Target: the 4Fe-4S Wbl-type domain-containing protein from *Micromonospora*.
Target sequence: MLPKFVGQPGQACADSDTRLFFLESTERAAKAICNTAPCRWRAECLQFVLQMTADRDRYGVWGGTTPEERRLLRRERATRRFARDAAQVARGAAQCVELWNQGWLIGDIAHHLGISYAEVYEAIDQAGVTYAMVTERNEQAQRNTDQAPTAQPQ
Starting binder, an 87-residue minibinder: NSIKSLKKLEKELDKLLEKYVEKALKSGKVDLDKFIKEAVKIAKKHGVKLSKKEIKYYKKAINAQEFKTLFMFAQYITQAFERKLNQ

The two are predicted to dock like this:
């Protein structure tokens, strides 16, 4: 999806020298531009950069924040998320294994629980379900679908 | 495998980003048009085709916006690849 603020009016940095925003020595000035104008798109800019992988987010003032401030923000969010998610992951993993044992396809499990396919794979893998077993179930389900009623077999 | 293909794309894009950031630090200017041309080639290599409309949208960036656009365009290509994998 295209970011809403690229090339749009109201970006305070449109009038700023490029280096002002990616040199450490000018971070204070760049932050001031974002925060005191203020930039119409400050919140969207910050939201976008925080959605990038941390490895890619090493440069520049975005949404009034420095790379170091964003590393701290991500660390704080991860710590809170980990505490909440440890208990939730354990319950969700048990649900994944239960549905698998009932014969569900991983895609149907993911849809039913509102989680990603990767999360389902991880949960059932920890319970000893191999990729081969997942593949076999998917292939059996496809064979069953291919044998659905046809009007006139030849 | 699809995860390995995504990591290859990310590595090529990250290498390209580093190259253009280093140039921009030295010169004070971002060669956004050339970056976009190279990024489109990388995208095409990985089965991601970008429209003229998408490319034109990112080329609107000026001044400090150009620096941010390096990362936004790379992220857009990565996201387009991920969408393709999920279809």
């Amino acid at each position: 999806m295209l970011p809403k603020f690229v090339g749009q009016p109201g970006q305070a940095c449109a009038d700023s020298d490029t280096r002002l925003f990616f040199l450490e020595s000018t971070e204070r000035a760049a932050k001031a531009i974002c925060n005191t104008a203020p930039c119409r798109w400050r919140a969207e800019c910050l939201q976008f950069v925080l959605q990038m992988t941390a490895d890619r987010d090493r440069y520049g003032v975005w949404g009034g924040t420095t790379p170091e401030e964003r590393r701290l923000l991500r660390r704080e969010r991860a710590t809170r998320r980990f505490a909440r998610d440890a208990a939730q992951v354990a319950r969700g993993a048990a649900q994944c294994v239960e549905l698998w044992n009932q014969g569900w396809l991983i895609g149907d499990i993911a849809h039913h629980l509102g989680i990603s396919y990767a999360e389902v794979y991880e949960a059932i893998d920890q319970a000893g379900v191999t990729y081969a077993m997942v593949t076999e179930r998917n292939e059996q389900a496809q064979r069953n679908t291919d044998q659905a009623p046809t009007a006139q077999p030849q | 495998n699809s995860i390995k293909s995504l990591k290859k794309l990310e590595k090529e894009l990250d290498k390209l980003l580093e190259k253009y950031v280093e140039k921009a630090l030295k010169s004070g200017k971002v060669d956004l048009d050339k970056f976009i041309k190279e990024a489109v080639k990388i995208a095409k290599k990985h089965g991601v085709k970008l429209s003229k409309k998408e490319i034109k949208y990112y080329k609107k960036a000026i001044n400090a916006q150009e620096f941010k656009t390096l990362f936004m365009f790379a992220q857009y290509i990565t996201q387009a690849f991920e969408r393709k994998l999920n279809q």
The structures described here are computational models, and every gain or loss in binding is likewise a prediction, not a laboratory measurement.

### N86K

The first variant carried a single swap, N86K, near the C-terminal end of the binder's helix 4. In the parent, N86 had no lasting contact with the target. Predicted binding was essentially unchanged, so the parent stayed as it was. K86 found no partner on the target either. A new positive charge probably matters little where nothing lies within reach.

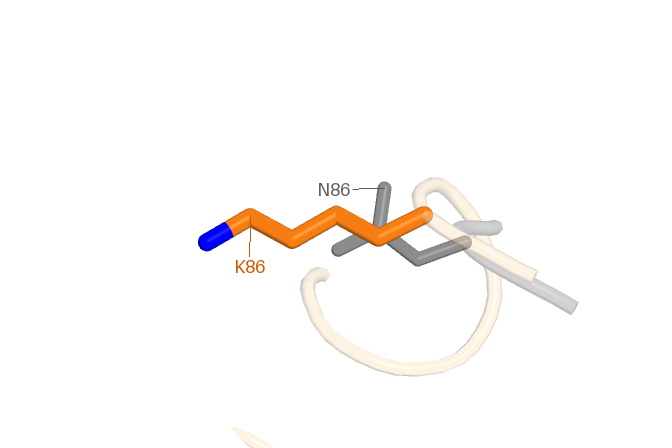
Close-up of N86K, with the old side chain in gray and the new one in orange; target residues are blue in these views, but none is close enough to be drawn here. Here and below, any dashes link polar atoms that lie close in one sampled model; the text counts only contacts that most of the models share.

### K60Y/Y76L

This variant joined K60Y on helix 3 to Y76L on helix 4. K60 had only grazed the target's G7, while Y76 rested against M1 and L2 near the target's N-terminus. The variant ranked about level with the parent in predicted binding, and neither swap was kept. Y60 made no lasting contact, and the smaller L76 kept only a slight touch on M1. The modelled pose shifted: binder residues E18 and Q65 gained contacts, while Y57, Y58 and I62 lost some. These exchanges may have offset one another, though the contacts do not prove it.

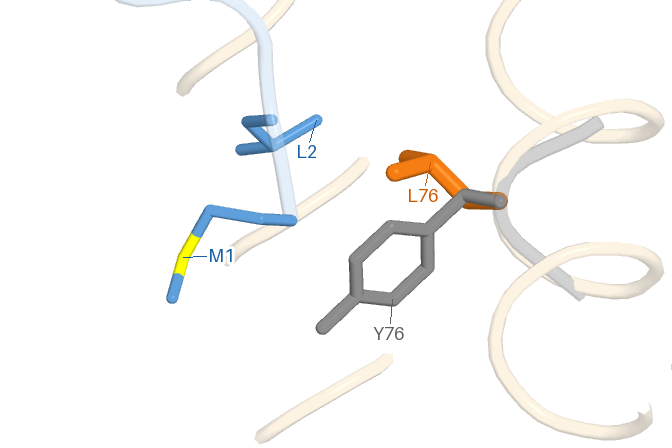
Close-up of Y76L beside the target's M1 and L2.

### G28K/K68M

Here a loop swap, G28K, was paired with K68M on helix 4. G28 lightly touched the target's T18 and R19. K68 lay against C45 and W62, and its side chain hydrogen-bonded to the backbone of V61. The modelled interaction got weaker, and the parent was retained. K28 ended up close to R19, which has the same positive charge, while M68 kept C45 and W62 but lost the hydrogen bond, which its side chain cannot replace. Either change could plausibly have contributed; the pair does not separate them.

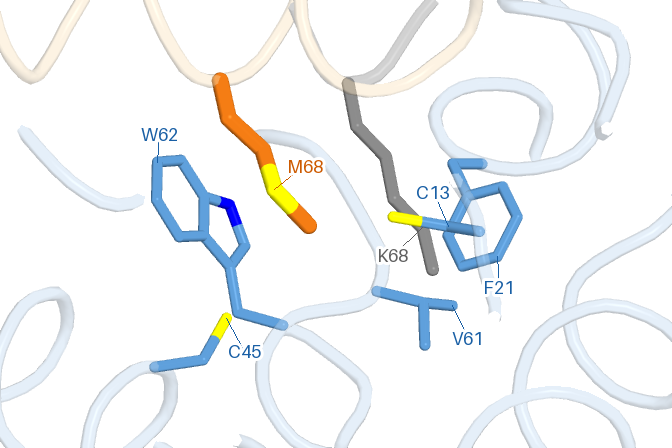
Close-up of K68M with the target's C13, F21, C45, V61 and W62.

### A64V/K68V

The next variant placed valine at two positions: A64V on helix 3 and K68V on helix 4. A64 sat against the target's C13, S16 and F21, with a backbone-to-backbone hydrogen bond to S16. K68 had the contacts described above. Predicted binding was reduced, so neither swap was carried forward. V64 added a contact with F22, but the backbone hydrogen bond was gone, and V68 touched only W62. Binder residues I62, N63 and Q65 all came away from A14. One likely factor is that valine is shorter than lysine and has no polar group with which to reach V61.

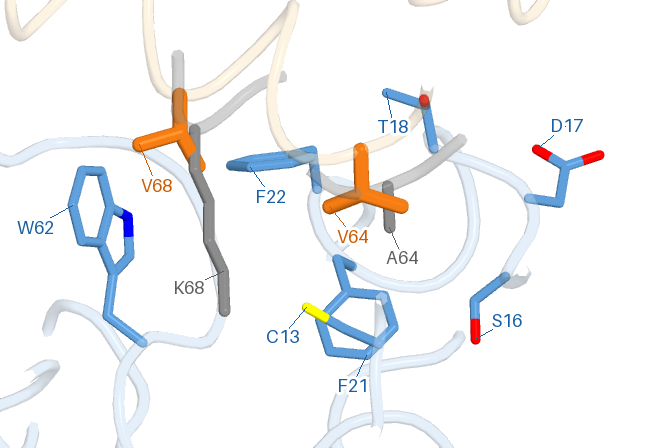
Close-up of A64V and K68V with the target's C13, S16, D17, T18, F21, F22 and W62.

### Y57S/M72R

This variant combined Y57S on helix 3 with M72R on helix 4. Y57 touched the target's L2 and V6, and its side chain hydrogen-bonded to the backbone of P3 and V6. M72 lay in a largely nonpolar patch formed by P3, F5, V6, F48 and W62. The variant ranked far worse in predicted binding, and the parent was unchanged. The model did not settle on a reliable bound arrangement, so no new contacts can be read. A plausible reason is that a charged arginine is poorly suited to a greasy patch, but the loss of Y57 may have mattered as much.

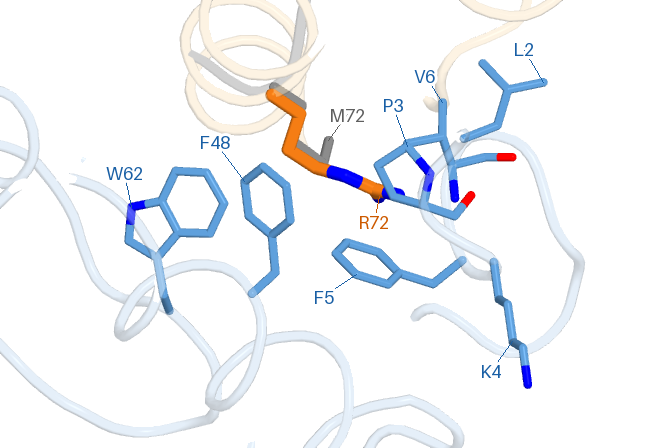
M72R laid onto the earlier design's pose, with the target's L2, P3, K4, F5, V6, F48 and W62.

### Q65K/F71L

Q65K, in the loop before helix 4, was tried together with F71L, on that helix. Q65 hydrogen-bonded to the target's Q11 and also touched A14; F71 sat among M52, Y59 and W62. The modelled interaction became weaker, leaving the parent in place. K65 still touched Q11, but without the hydrogen bond or the contact with A14. L71 gave up M52 and gained F22, while keeping Y59 and W62. Leucine is smaller than phenylalanine and not aromatic, which may suit this ring-rich surface less well, though the share of each swap is unknown.

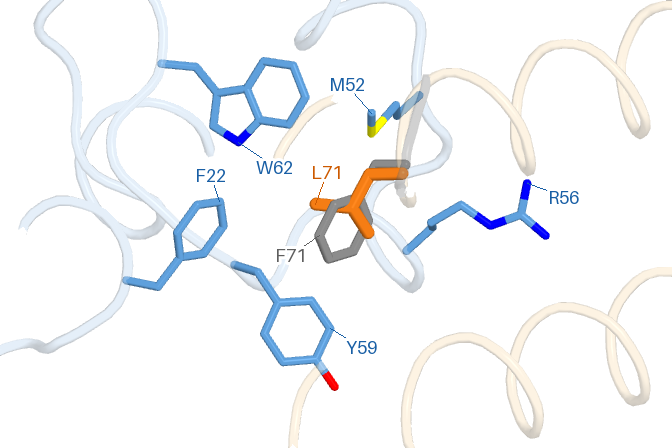
Close-up of F71L with the target's F22, M52, R56, Y59 and W62.

### M72Y

M72Y was tested alone, at the helix 4 position where M72 met the target's P3, F5, V6, F48 and W62. Predicted binding was far stronger, and M72Y was carried forward into a new parent. Y72 exchanged F5 for L2 and kept the other four contacts. The pose also shifted: the side chain of Y58 now hydrogen-bonded to the backbone of M1, and Y57 reached M1 but lost its contact with V6 and its hydrogen bond to P3. Tyrosine probably helps because its broad aromatic ring suits a patch containing F48 and W62.

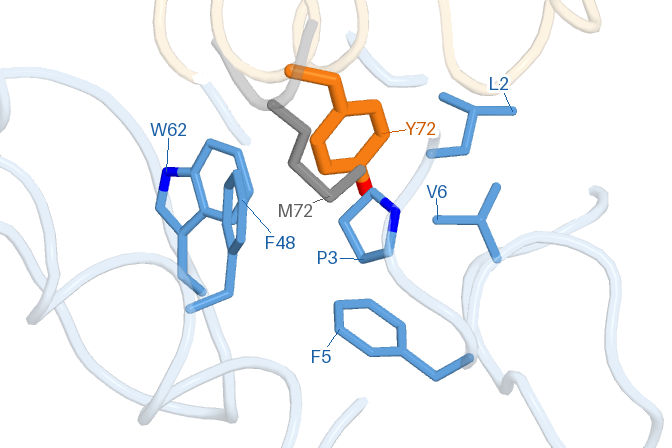
Close-up of M72Y with the target's L2, P3, F5, V6, F48 and W62.

### K68F/F71W

Two neighboring helix 4 positions changed together in this variant, K68F and F71W. In the new parent, K68 lay against the target's F22 and W62, and F71 touched F22, M52, R56, Y59 and W62. The variant ranked better in predicted binding, and both swaps joined M72Y in the parent. F68 kept both of K68's contacts and added T18 and F21. W71 held all of F71's contacts and added a side-chain hydrogen bond to the backbone of R56. Larger aromatic surface beside F22, Y59 and W62 is the likely benefit, although the two swaps were not tested apart.

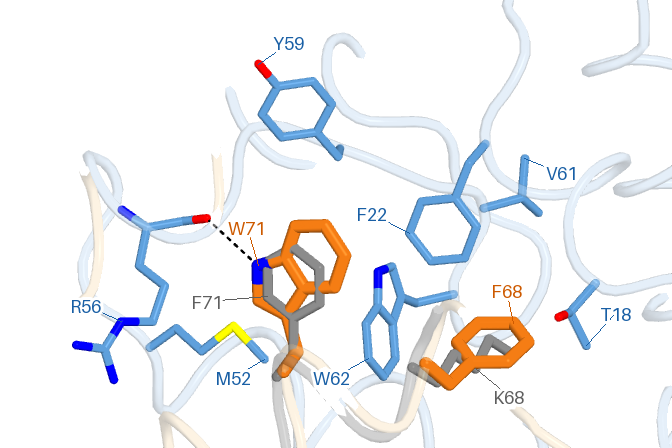
Close-up of K68F and F71W with the target's T18, F22, M52, R56, Y59, V61 and W62.

### F67M

This variant had one swap, F67M, at the start of helix 4. F67 lay against the target's T18, R19 and F22. Predicted binding was weaker, and the parent kept its phenylalanine. M67 still met T18 and F22 but no longer touched R19. Methionine is nonpolar but has no ring, so the loss of aromatic surface beside F22 may account for the drop.

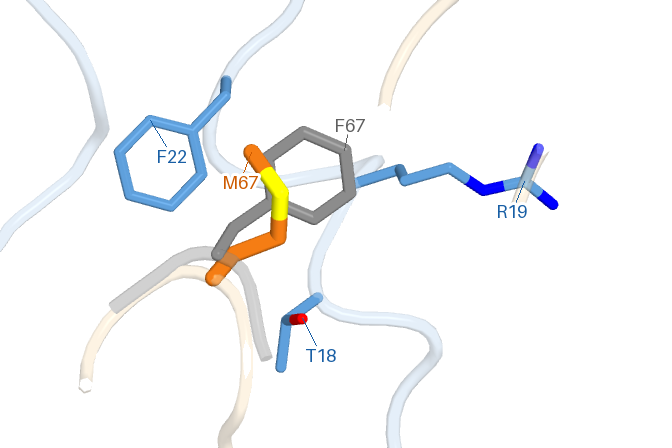
Close-up of F67M with the target's T18, R19 and F22.

### D14V/Y58L

D14V on helix 1 was joined to Y58L on helix 3. D14 formed a salt bridge, a pairing of opposite charges, with the target's R56. Y58 touched M1 and L2, and its side chain hydrogen-bonded to the backbone of M1. The modelled interaction became much weaker, and neither swap was adopted. V14 only brushed R56, L58 kept L2 alone, and the backbone of A74 lost its hydrogen bond to R56. Valine has no charge to offer an arginine, and leucine has no hydroxyl group; both losses may have counted.

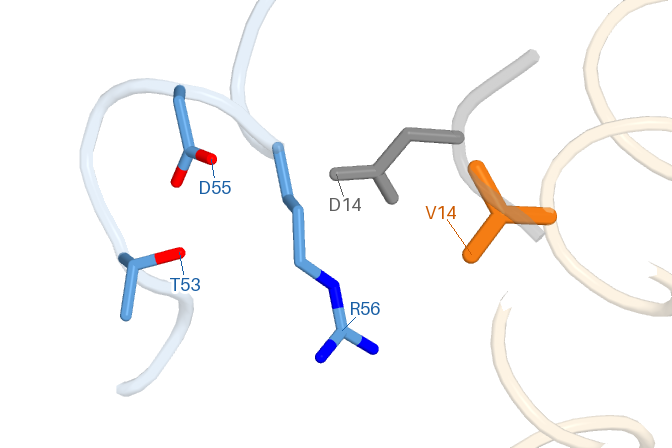
Close-up of D14V with the target's T53, D55 and R56.

### Y72L

Y72L altered only the tyrosine introduced earlier on helix 4, which touched the target's L2, P3, V6, F48 and W62. This variant ranked far worse in predicted binding, so Y72 remained in the parent. L72 kept V6, F48 and W62 and gained F5, but lost L2 and P3. The pose shifted, and Y58 lost its hydrogen bond to the backbone of M1. Leucine is nonpolar too, which suggests that greasiness alone is not enough here and that the aromatic ring matters.

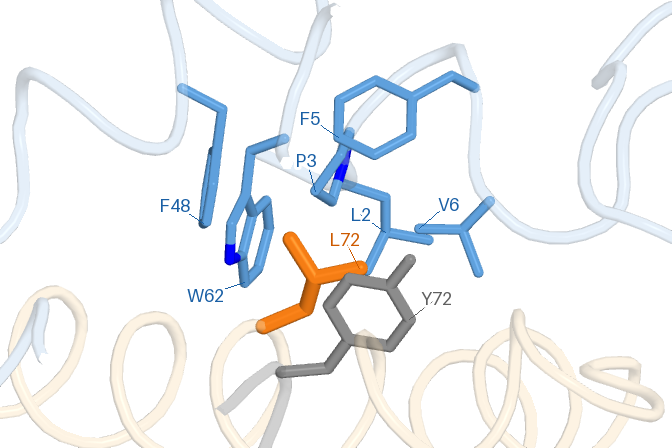
Close-up of Y72L with the target's L2, P3, F5, V6, F48 and W62.

### F67N

F67N returned to the start of helix 4, where F67 met the target's T18, R19 and F22. Predicted binding was sharply reduced, and F67 was retained. No dependable bound pose emerged, so the new contacts cannot be described. Asparagine is small and polar, a poor substitute for a ring beside F22, which probably explains much of the loss.

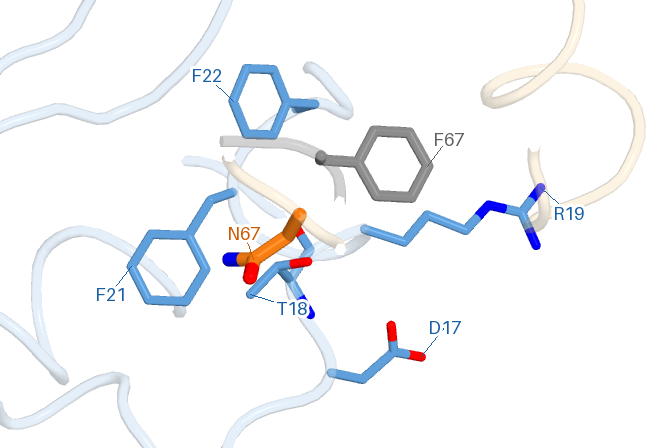
F67N laid onto the earlier design's pose, with the target's D17, T18, R19, F21 and F22.

### E22D/Y57F

This variant paired E22D on helix 1 with Y57F on helix 3. E22 hydrogen-bonded to the target's Y59, and Y57 touched L2. Predicted binding was much weaker, and the parent stood. D22 made no lasting contact, F57 moved from L2 to V6, and the pose shifted, costing Y58 its hydrogen bond to the backbone of M1. Aspartate carries the same charge as glutamate on a shorter side chain, so reach may be part of the answer. The contacts do not show which swap did more harm.

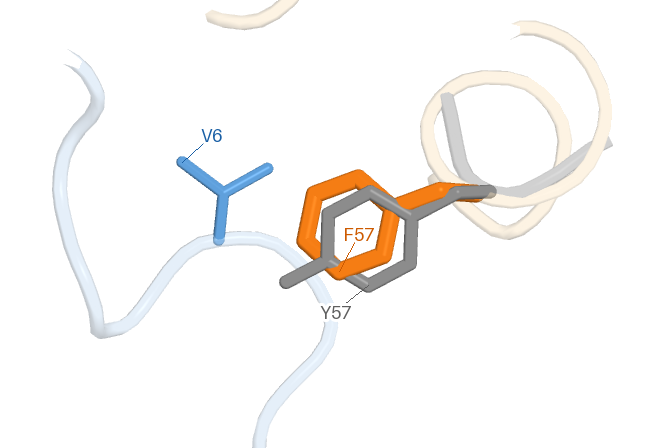
Close-up of Y57F near the target's V6, with the old binder laid onto the new pose.

### E18K/L25K

Two lysines entered helix 1 in this variant, E18K and L25K. E18 formed a salt bridge with the target's R58. L25 lay against F22 and L23, while its backbone hydrogen-bonded to R19. The variant ranked far below the parent in predicted binding, and both original residues stayed. K18 made no steady contact, and K25 kept only F22. The pose shifted, and F67 lost T18 and R19. Positive side chains are a likely mismatch beside a target surface bearing R19, R56 and R58.

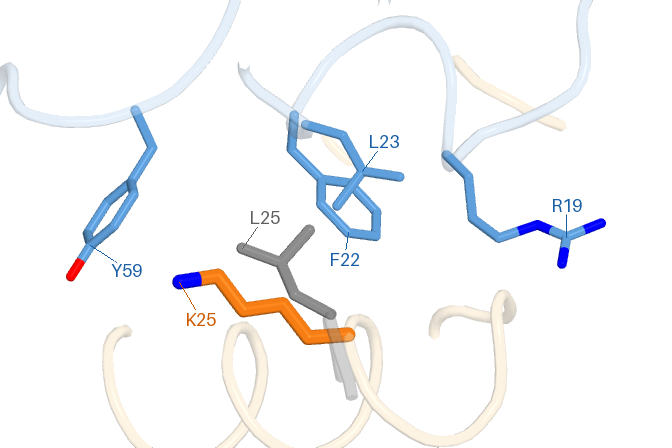
Close-up of L25K with the target's R19, F22, L23 and Y59.

### L25P/Q65P

Proline was placed at two positions, L25P in helix 1 and Q65P in the loop before helix 4. L25 had the contacts just described, and Q65 lightly touched the target's Q11, C13, A14 and T18. The modelled interaction was far weaker, and neither swap was kept. P25 only skimmed R19, while P65 rested on C13 and T18. Elsewhere, W71 lost both its contact with R56 and its hydrogen bond to that residue's backbone. Proline often disrupts helices, so L25P is a plausible contributor, but the pair leaves this unresolved.

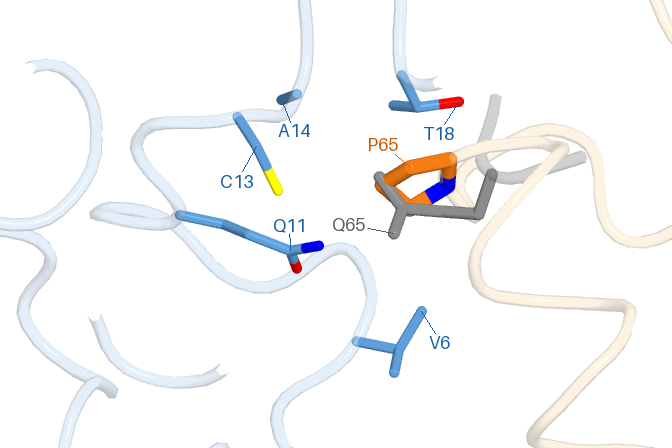
Close-up of Q65P with the target's V6, Q11, C13, A14 and T18.

### The best design and what the target favors

The best design overall was the starting binder with M72Y, K68F and F71W, and its predicted binding was far stronger than the start's.
Final binder: NSIKSLKKLEKELDKLLEKYVEKALKSGKVDLDKFIKEAVKIAKKHGVKLSKKEIKYYKKAINAQEFFTLWYFAQYITQAFERKLNQ

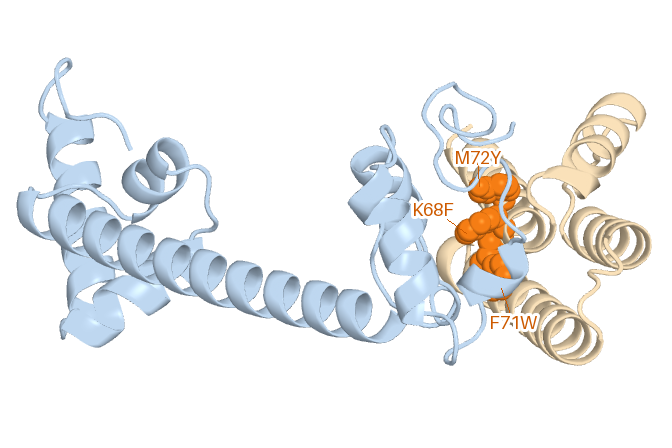
The whole final complex, with the target in pale blue, the binder in pale orange and the side chains that differ from the start as orange spheres.

The predictions favor a binder whose helix 4 presents aromatic side chains to the target's nonpolar surface. Position 72 gives the clearest lesson: tyrosine beat both methionine and leucine in single swaps, against a patch that includes L2, P3, V6, F48 and W62. Position 67 also favors an aromatic residue, since methionine weakened predicted binding and asparagine weakened it more. Phenylalanine at 68 and tryptophan at 71 improved the design together, so their credit is shared.

Helix 1 appears to need acidic side chains facing the target's arginines, with D14 near R56 and E18 near R58, while E22 meets Y59. Every variant that altered one of them was predicted to be far worse, but each also carried a second swap. The same caution applies to keeping L25, Y57 and Y58.

What to avoid follows from this: polar or charged residues in the nonpolar patches, added positive charge near the arginines, and proline within helix 1, the last two seen only in paired swaps. Position 86 looks tolerant, and 60 and 76 may be, having changed only together.